A patch of helical surface poses an awkward problem for a binder. Greasy side chains and broad aromatic rings reward snug, water-shedding contact, but acidic and polar groups sit among them and penalise a surface that is only greasy. A good binder has to fill the hollows and still answer the charges and hydrogen-bonding groups around them.

The target is LYR motif-containing protein 2 from Elasmobranchii, the sharks and rays, and the binder is a nanobody. Everything here, structures and outcomes alike, comes from computation; none of it has been measured.

Target sequence: MAAGRFPAGVLSFKQFMHRQKVLSLYRKILKVIDEIPNEGDKQYLKNWARQEFKQNKNATDEDAVRMMFTHGNLQLKELENMLRLAK

Starting nanobody: QVQLAETGGGLVQPGGARTLSCAASESVSRMLYMGWYRQAPGKPRELVAEIPILGFTAYGDSLKGRFTISRDNAANTVNLQMNNLAPEDTALYYCNARRIRGGGSYEYWGQGTQVTVSS

This is the structural model for those sequences.
Amino acid sequence: MAAGRFPAGVLSFKQFMHRQKVLSLYRKILKVIDEIPNEGDKQYLKNWARQEFKQNKNATDEDAVRMMFTHGNLQLKELENMLRLAK
Amino acid sequence: QVQLAETGGGLVQPGGARTLSCAASESVSRMLYMGWYRQAPGKPRELVAEIPILGFTAYGDSLKGRFTISRDNAANTVNLQMNNLAPEDTALYYCNARRIRGGGSYEYWGQGTQVTVSS
């Protein structure tokens, strides 16, 4: 990227760290989905999770990133609870 | 055994709106997903909308953006908001749910609620 020709859209260190938190959470969700015994159910949820992450992975607004992280944590807790109650 | 009960059906004028509600005998948060299907006379049952356990936002894209699915954990319901109804939306609307239990995957259906759009 050529410096100085336009105001650079440089991702701040804070924005980068928020994105890494979201990515880490997404990986945790996929690991929990892998515990589902039925392959059809597993792939169903993986497809939903991938679409959710894909729609949000490039968000740069600080409030939007915070909401994505909040939603992802709620999703993880609900999924873990559902699997715990399914035993 | 999960029991599903639909409410909110009835007669509606063209262009009108109606909200269907599906109450479950167990927590809706135990379901892998819940959804709405419909069946008109002489036609196969078709998917209207569904919402997975991972879907915290109230969305479902069916029938040209006129219908919206949402989950209300506090009321323990899954709701279908239907707008701008037309005679072709006349059908028996069913709630369904899928649950994982003891290594198995189980599907449940309600009895259905009739929506009739009179011309």
């Amino acid at each position: 990227m050529a410096a100085g020709r336009f105001p650079a859209g440089v991702l701040s260190f804070k924005q980068f760290m928020h994105r890494q938190k979201v990515l880490s959470l997404y990986r945790k969700i996929l690991k929990v989905i892998d515990e589902i015994p039925n392959e059809g159910d597993k792939q169903y949820l993986k497809n939903w999770a991938r679409q959710e992450f894909k729609q949000n992975k490039n968000a740069t607004d600080e409030d939007a990133v915070r909401m994505m992280f909040t939603h992802g944590n709620l999703q993880l807790k609900e999924l873990e609870n559902m699997l715990r109650l399914a035993k | 055994q999960v029991q599903l009960a639909e409410t909110g059906g009835g007669l509606v004028q063209p262009g009108g709106a109606r909200t269907l509600s599906c109450a479950a005998s167990e927590s809706v948060s135990r379901m892998l997903y819940m959804g709405w299907y419909r069946q008109a006379p002489g036609k196969p049952r078709e998917l209207v909308a569904e919402i997975p356990i991972l879907g915290f936002t109230a969305y479902g894209d069916s029938l040209k953006g006129r219908f919206t699915i949402s989950r209300d954990n506090a009321a323990n319901t899954v709701n279908l908001q239907m707008n701008n109804l037309a005679p072709e939306d006349t059908a028996l609307y069913y709630c369904n749910a899928r649950r994982i239990r003891g290594g198995g995957s189980y599907e449940y259906w309600g009895q259905g609620t009739q929506v009739t759009v009179s011309s």

Residue numbers simply count along each chain, so they do not follow an antibody numbering scheme.

In the starting model, all three binding loops (CDRs) touch the target. From CDR1, Leu32 packs on the target's Asp41 and Leu45, and Tyr33 on its Tyr44. From CDR2, Glu50 hydrogen-bonds to Tyr44, while Ile53 and Leu54 reach a greasy strip that includes Leu45 and Leu79. From CDR3, Ile100 packs on Ile36 and Ala86, and Ser105 hydrogen-bonds to Asp41. This design is the first template, and each step below is compared with the template of the moment.

## Step 1: R30S and R98Y

Where does the variant carrying R30S and R98Y stand relative to the template in binding the target?

Prediction: behind the template, which stays as it is. Arg30, in CDR1, packs on the target's Leu85, and Arg98, in CDR3, lies at the edge of Asp41. The variant's modelled placement is too uncertain to show what replaces those contacts. Two replacements arrive together, so neither can be singled out for the loss.

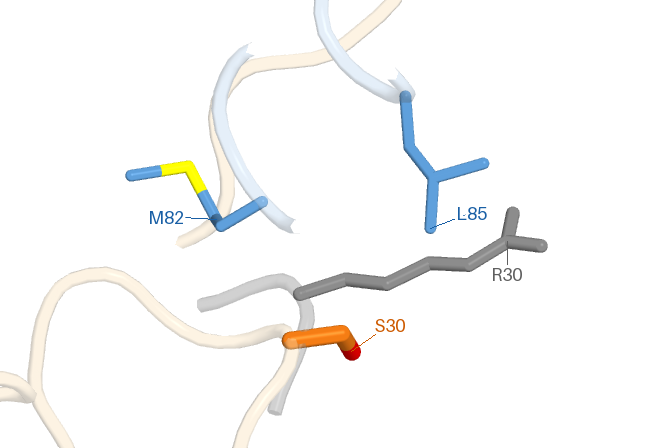
Close-up of R30S near the target's Met82 and Leu85, with the old side chain in grey, the new one in orange and the target's residues in blue. Here and below, any dashes link polar atoms that lie close in one sampled model; the text follows the consensus of the predictions, so the two can differ.

## Step 2: L32P

Should the L32P variant bind the target worse than the template?

Prediction: yes, far worse, and the template is kept. Leu32 sits in CDR1 and packs on the target's Asp41 and Leu45. No trustworthy placement emerges for Pro32. A likely reason is that proline is smaller than leucine and stiffens the loop that carries it.

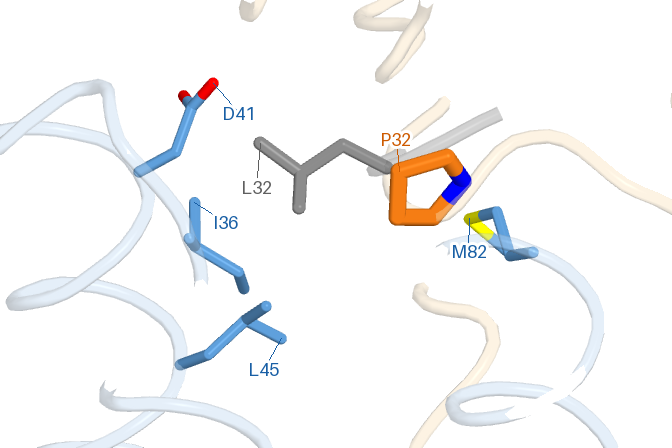
Close-up of L32P with the target's Ile36, Asp41, Leu45 and Met82.

## Step 3: L32I

Would swapping the template for the L32I variant improve the predicted hit?

Prediction: no, it is a lateral move, and the template stays. Ile32 keeps the packing on the target's Asp41 and Leu45 and adds Tyr44. Isoleucine and leucine are alike in size and greasiness, which probably explains why so little changes.

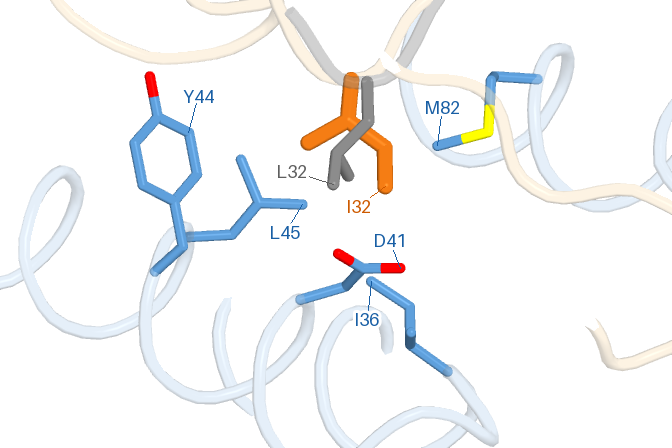
Close-up of L32I with the target's Ile36, Asp41, Tyr44, Leu45 and Met82.

## Step 4: F56M

Does F56M favour or disfavour binding to the target?

Prediction: neither, so the template stands. Phe56, in CDR2, only grazes the target's His71 and Gln75. In the variant, the backbone of Met56 hydrogen-bonds to the target's Glu52, but the neighbouring Leu54 loses its packing on Leu45 and Leu79. The gain and the losses may roughly cancel.

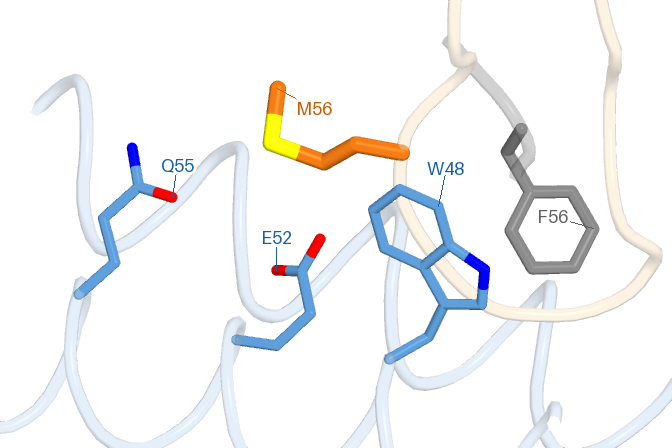
Close-up of F56M with the target's Trp48, Glu52 and Gln55, the old binder laid onto the new pose.

## Step 5: R30Y and S105Y

Can R30Y and S105Y together be regarded as beneficial for engaging the target?

Prediction: no, the pair is strongly detrimental, and the template is unchanged. Arg30 packs on the target's Leu85. Ser105, in CDR3, packs on Asn38 and hydrogen-bonds to Asp41. The model cannot settle where either tyrosine goes. Tyrosine is much bulkier than serine, so crowding at 105 is possible, but the pairing hides which replacement does the harm.

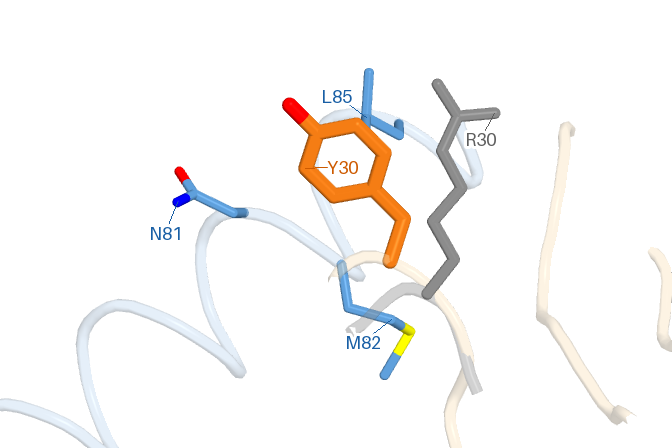
Close-up of R30Y with the target's Asn81, Met82 and Leu85.

## Step 6: I100F

After I100F, how well does this binder bind?

Prediction: probably much less well than before, so the template remains. Ile100, in CDR3, packs on the target's Ile36 and Ala86. Phe100 has no dependable modelled position. It is just as greasy but larger, so the space around 100 may be too tight for an aromatic ring.

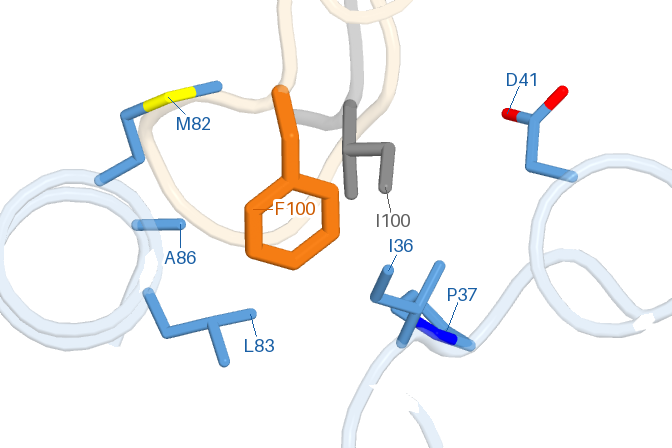
Close-up of I100F with the target's Ile36, Pro37, Asp41, Met82, Leu83 and Ala86.

## Step 7: L32F

Where does the L32F variant stand relative to the template?

Prediction: behind it, and the template is kept. Leu32 packs on the target's Asp41 and Leu45, and the model gives no firm view of what Phe32 does instead. The extra size of the ring may be hard to place in this template.

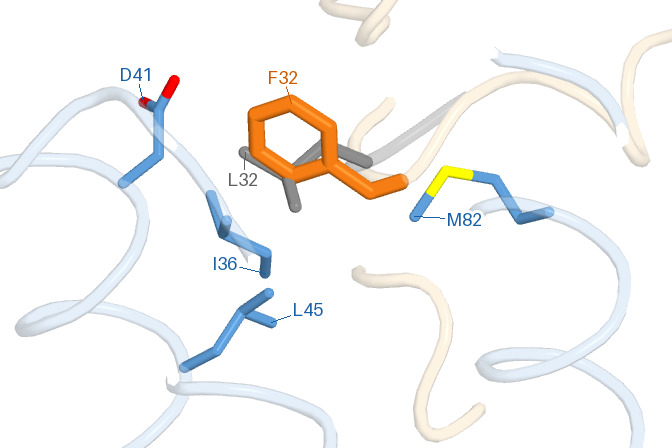
Close-up of L32F with the target's Ile36, Asp41, Leu45 and Met82.

## Step 8: F56G

Should the F56G variant bind the target worse than the template?

Prediction: no, it should bind far better, and it becomes the new template. Phe56 touches the target's His71 and Gln75 only lightly, and Gly56 just brushes Trp48. Removing a large ring that made so little contact probably costs little, but the contacts do not explain why the gain is so large.

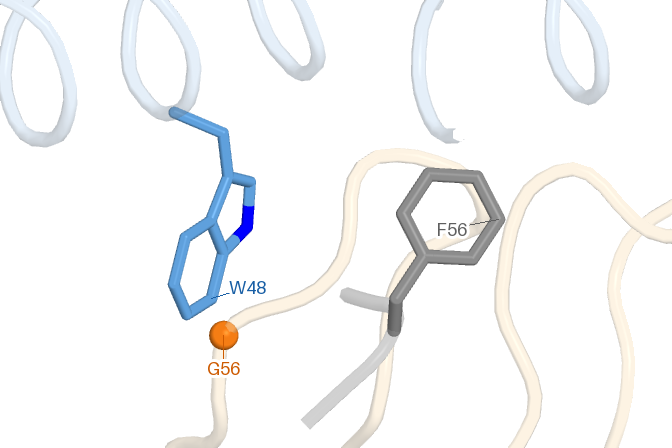
Close-up of F56G with the target's Trp48, the old binder laid onto the new pose.

## Step 9: R98Y

Would swapping the template, now carrying Gly56, for its R98Y variant improve the predicted hit?

Prediction: no, it is a severe setback, and the template stays. Arg98 makes only slight contact with the target's Asp41, whereas Tyr98 packs on Asp41 and hydrogen-bonds to it. Nearby, Ile100 loses its packing on Asp41 and Ser105 its packing on Asn38. Those losses may matter, but the contacts alone do not account for so large a drop.

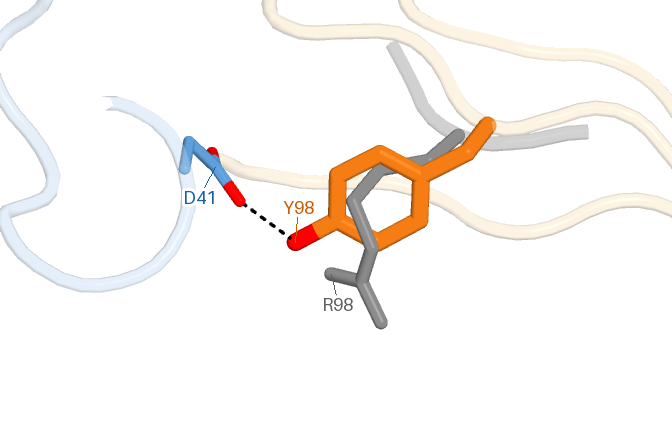
Close-up of R98Y with the target's Asp41.

## Step 10: R30S and T57I

Do R30S and T57I, made together, favour or disfavour binding?

Prediction: they favour it, and the variant becomes the template. Ser30 still packs on the target's Leu85, as Arg30 did. At 57, in CDR2, isoleucine grazes Trp48 much as threonine did. Leu54 gives up Leu45 and Leu79 and packs on Trp48 instead. A greasier residue near Trp48 may help, but the two replacements are not separated, so the credit stays shared.

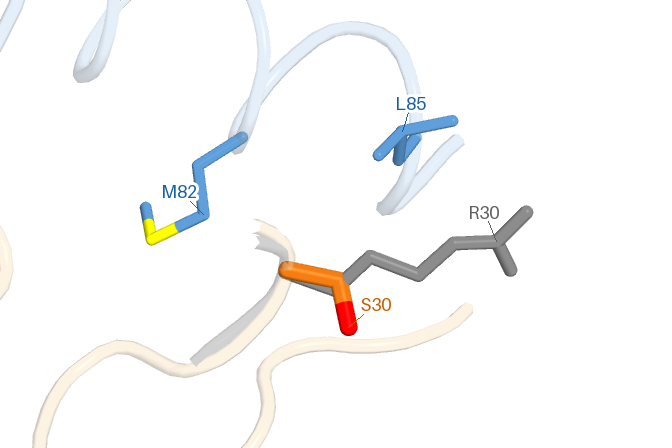
Close-up of R30S with the target's Met82 and Leu85.

## Step 11: E50M and S105K

Can E50M and S105K together be regarded as beneficial for engaging the target?

Prediction: no, the pair is detrimental, and the template holds. Glu50 hydrogen-bonds to the target's Tyr44 and Ser105 to Asp41, but neither Met50 nor Lys105 keeps a steady contact. Tyr33 and Pro52 also lose their packing on Tyr44, although Ser30 and Leu54 pick up some new packing. Methionine lacks glutamate's polar, charged group, which may be part of the cost. How much each replacement contributes is unknown.

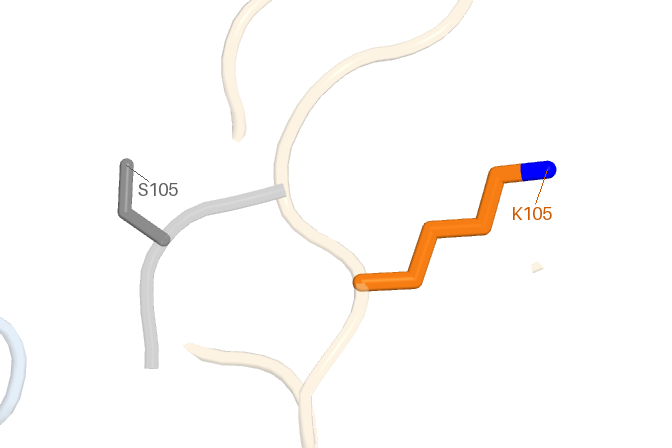
Close-up of S105K, the old binder laid onto the new pose, with no target residue close enough to be drawn.

## Step 12: I100F

After I100F in the current template, how well does the binder bind?

Prediction: probably less well than before, so the template stays. This time the ring is placed, and it packs on the target's Ile36, Pro37, Met82, Leu83 and Ala86, a wider set than isoleucine touches. However, the backbone-to-backbone hydrogen bond between the binder's Gly102 and the target's Ala86 disappears. The larger side chain may be gaining surface at the expense of the loop's fit.

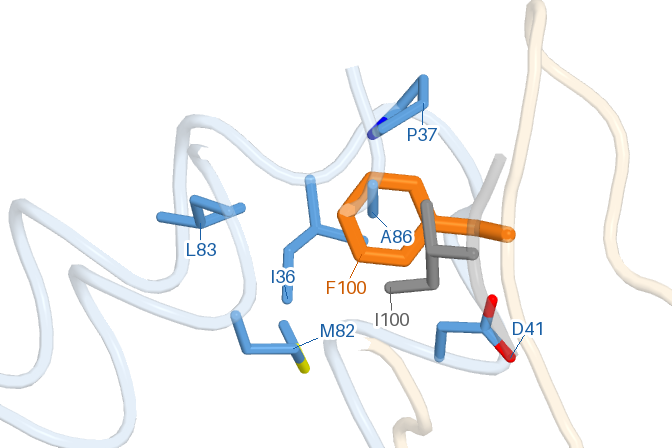
Close-up of I100F with the target's Ile36, Pro37, Asp41, Met82, Leu83 and Ala86.

## Step 13: R98K

Where does the R98K variant stand relative to the template?

Prediction: far behind it, and the template is kept. Lys98 forms a salt bridge with the target's Asp41, where Arg98 had only a marginal contact, while Leu54 loses its packing on Trp48. Lysine keeps arginine's positive charge, so charge alone seems not to be what matters at 98. The contacts leave the size of the loss unexplained.

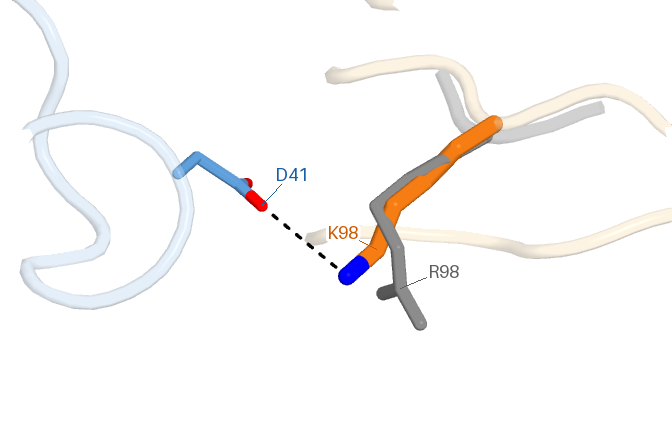
Close-up of R98K with the target's Asp41.

## Step 14: I53T and I57L

Should the variant with I53T and I57L bind the target worse than the template?

Prediction: yes, far worse, and the template does not change. Ile53, in CDR2, packs on the target's Leu45, Glu78, Leu79 and Met82. Thr53 loses Leu45 and only skims the others. Leu57 does pack on Gly72, but Ser30, Leu32 and Pro52 each lose a contact. Threonine is smaller and more polar than isoleucine, a plausible handicap on a greasy strip, though I57L may share the blame.

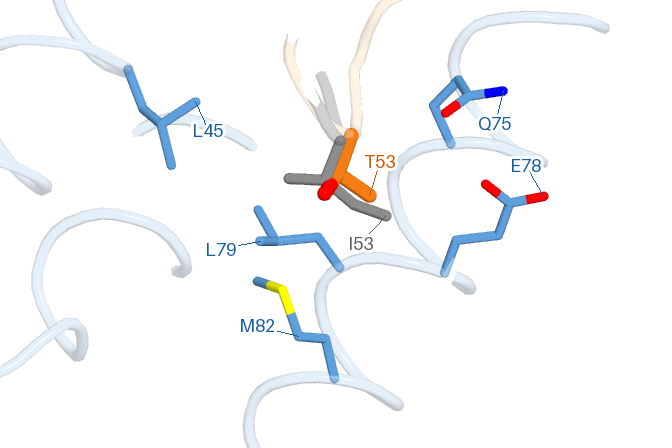
Close-up of I53T with the target's Leu45, Gln75, Glu78, Leu79 and Met82.

## Step 15: P52N

Would swapping the template for the P52N variant improve the predicted hit?

Prediction: yes, it is an improvement, and Asn52 joins the template. Pro52, in CDR2, packs on the target's Tyr44 and Trp48. Asn52 gives up Trp48, keeps Tyr44 and adds a hydrogen bond to it. Leu54 now packs on Leu45 and Gln75, and its backbone hydrogen-bonds to Gln75. Asparagine's polar side chain offers Tyr44 a partner that proline's cannot, which may explain the gain.

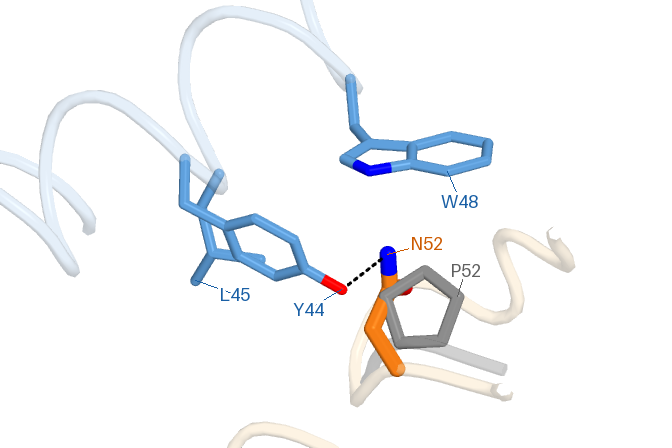
Close-up of P52N with the target's Tyr44, Leu45 and Trp48.

## Step 16: Y33R

Does Y33R favour or disfavour binding to the target?

Prediction: it strongly disfavours binding, so the template remains. Tyr33, in CDR1, packs on the target's Tyr44. Arg33 forms a salt bridge with Glu78 instead, and the whole pose shifts, with Ser30, Leu32 and Leu54 each losing a contact. Arginine has no aromatic ring to lay against Tyr44, and the new charge pairing does not seem to make up for that.

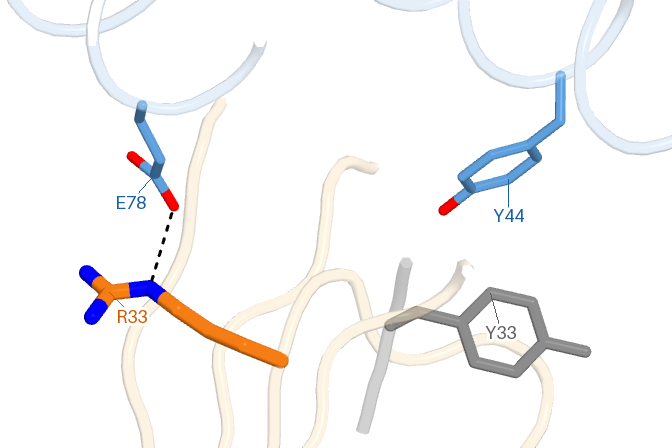
Close-up of Y33R with the target's Tyr44 and Glu78.

## Step 17: I100Y

Can I100Y be regarded as beneficial for engaging the target?

Prediction: no, it is severely detrimental, and the template stays. Tyr100 packs on the target's Ile36, Pro37, Asn38 and Ala86 and hydrogen-bonds to Asp41. Tyr33 and Arg98 also gain links to Asp41. Meanwhile Ser30 lets go of Leu85, and Leu32 of Tyr44 and Leu45. The bulkier residue may be disturbing the CDR1 contacts, despite its own longer list.

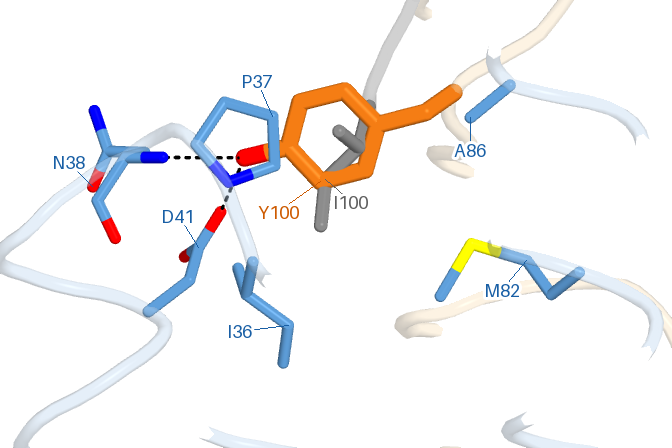
Close-up of I100Y with the target's Ile36, Pro37, Asn38, Asp41, Met82 and Ala86.

## Step 18: L32F

After L32F in the current template, how well does the binder bind?

Prediction: probably about as well as before, so the template is retained. Phe32 packs on the same target residues as Leu32: Asp41, Tyr44, Leu45 and Met82. Elsewhere, Arg98 gains a salt bridge with Asp41, while Ser30 loses Leu85 and Ser105 loses Asn38. Both side chains are greasy and seem able to cover this patch.

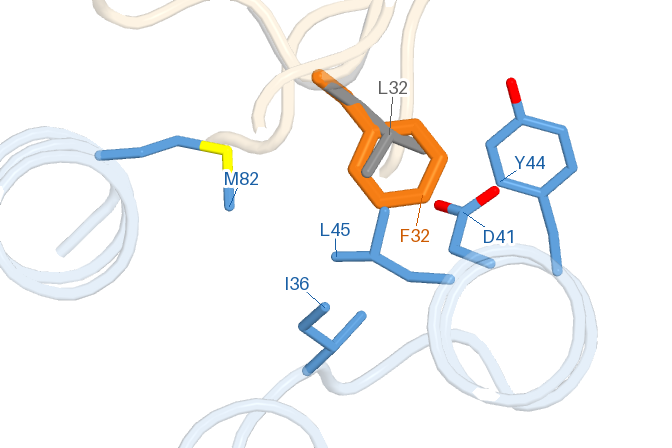
Close-up of L32F with the target's Ile36, Asp41, Tyr44, Leu45 and Met82.

## The final design

The best design overall is the template from step 15, carrying R30S, P52N, F56G and T57I. It is predicted to bind far better than the starting nanobody, and its modelled interface is confident.

Final nanobody: QVQLAETGGGLVQPGGARTLSCAASESVSSMLYMGWYRQAPGKPRELVAEINILGGIAYGDSLKGRFTISRDNAANTVNLQMNNLAPEDTALYYCNARRIRGGGSYEYWGQGTQVTVSS

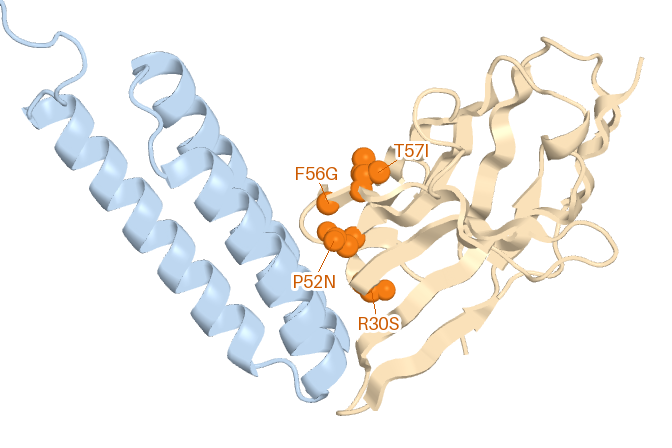
The whole final complex, with the target in pale blue, the binder in pale orange and the side chains that differ from the start shown as orange spheres.

## What this target wants from a binder

The predictions favour a greasy core with polar contacts around it. At 32, a greasy side chain should cover the target's Leu45 and its neighbours: isoleucine matches leucine, phenylalanine does so only in the later template, and proline is best avoided. At 53, isoleucine suits the strip formed by Leu45, Leu79 and Met82. Threonine looks poor there, though it was tried only alongside I57L. Position 100 favours isoleucine, since phenylalanine and tyrosine both fall behind even when they touch more of the target.

Tyr44 is the polar and aromatic anchor. The predictions favour tyrosine at 33 to pack on it and asparagine at 52 to hydrogen-bond to it. Glu50 also hydrogen-bonds to Tyr44, and Ser105 does the same with Asp41. Both look worth keeping, although their replacements were never tested separately.

At 56, glycine is strongly preferred to phenylalanine, and methionine offers no gain over phenylalanine. Serine at 30 and isoleucine at 57 are favoured as a pair. Arginine should stay at 98, since tyrosine and lysine both fare far worse for reasons the contacts do not reveal.

The broader caution is that an extra hydrogen bond, salt bridge or patch of packing does not guarantee a better prediction. What it displaces elsewhere in the interface can matter as much.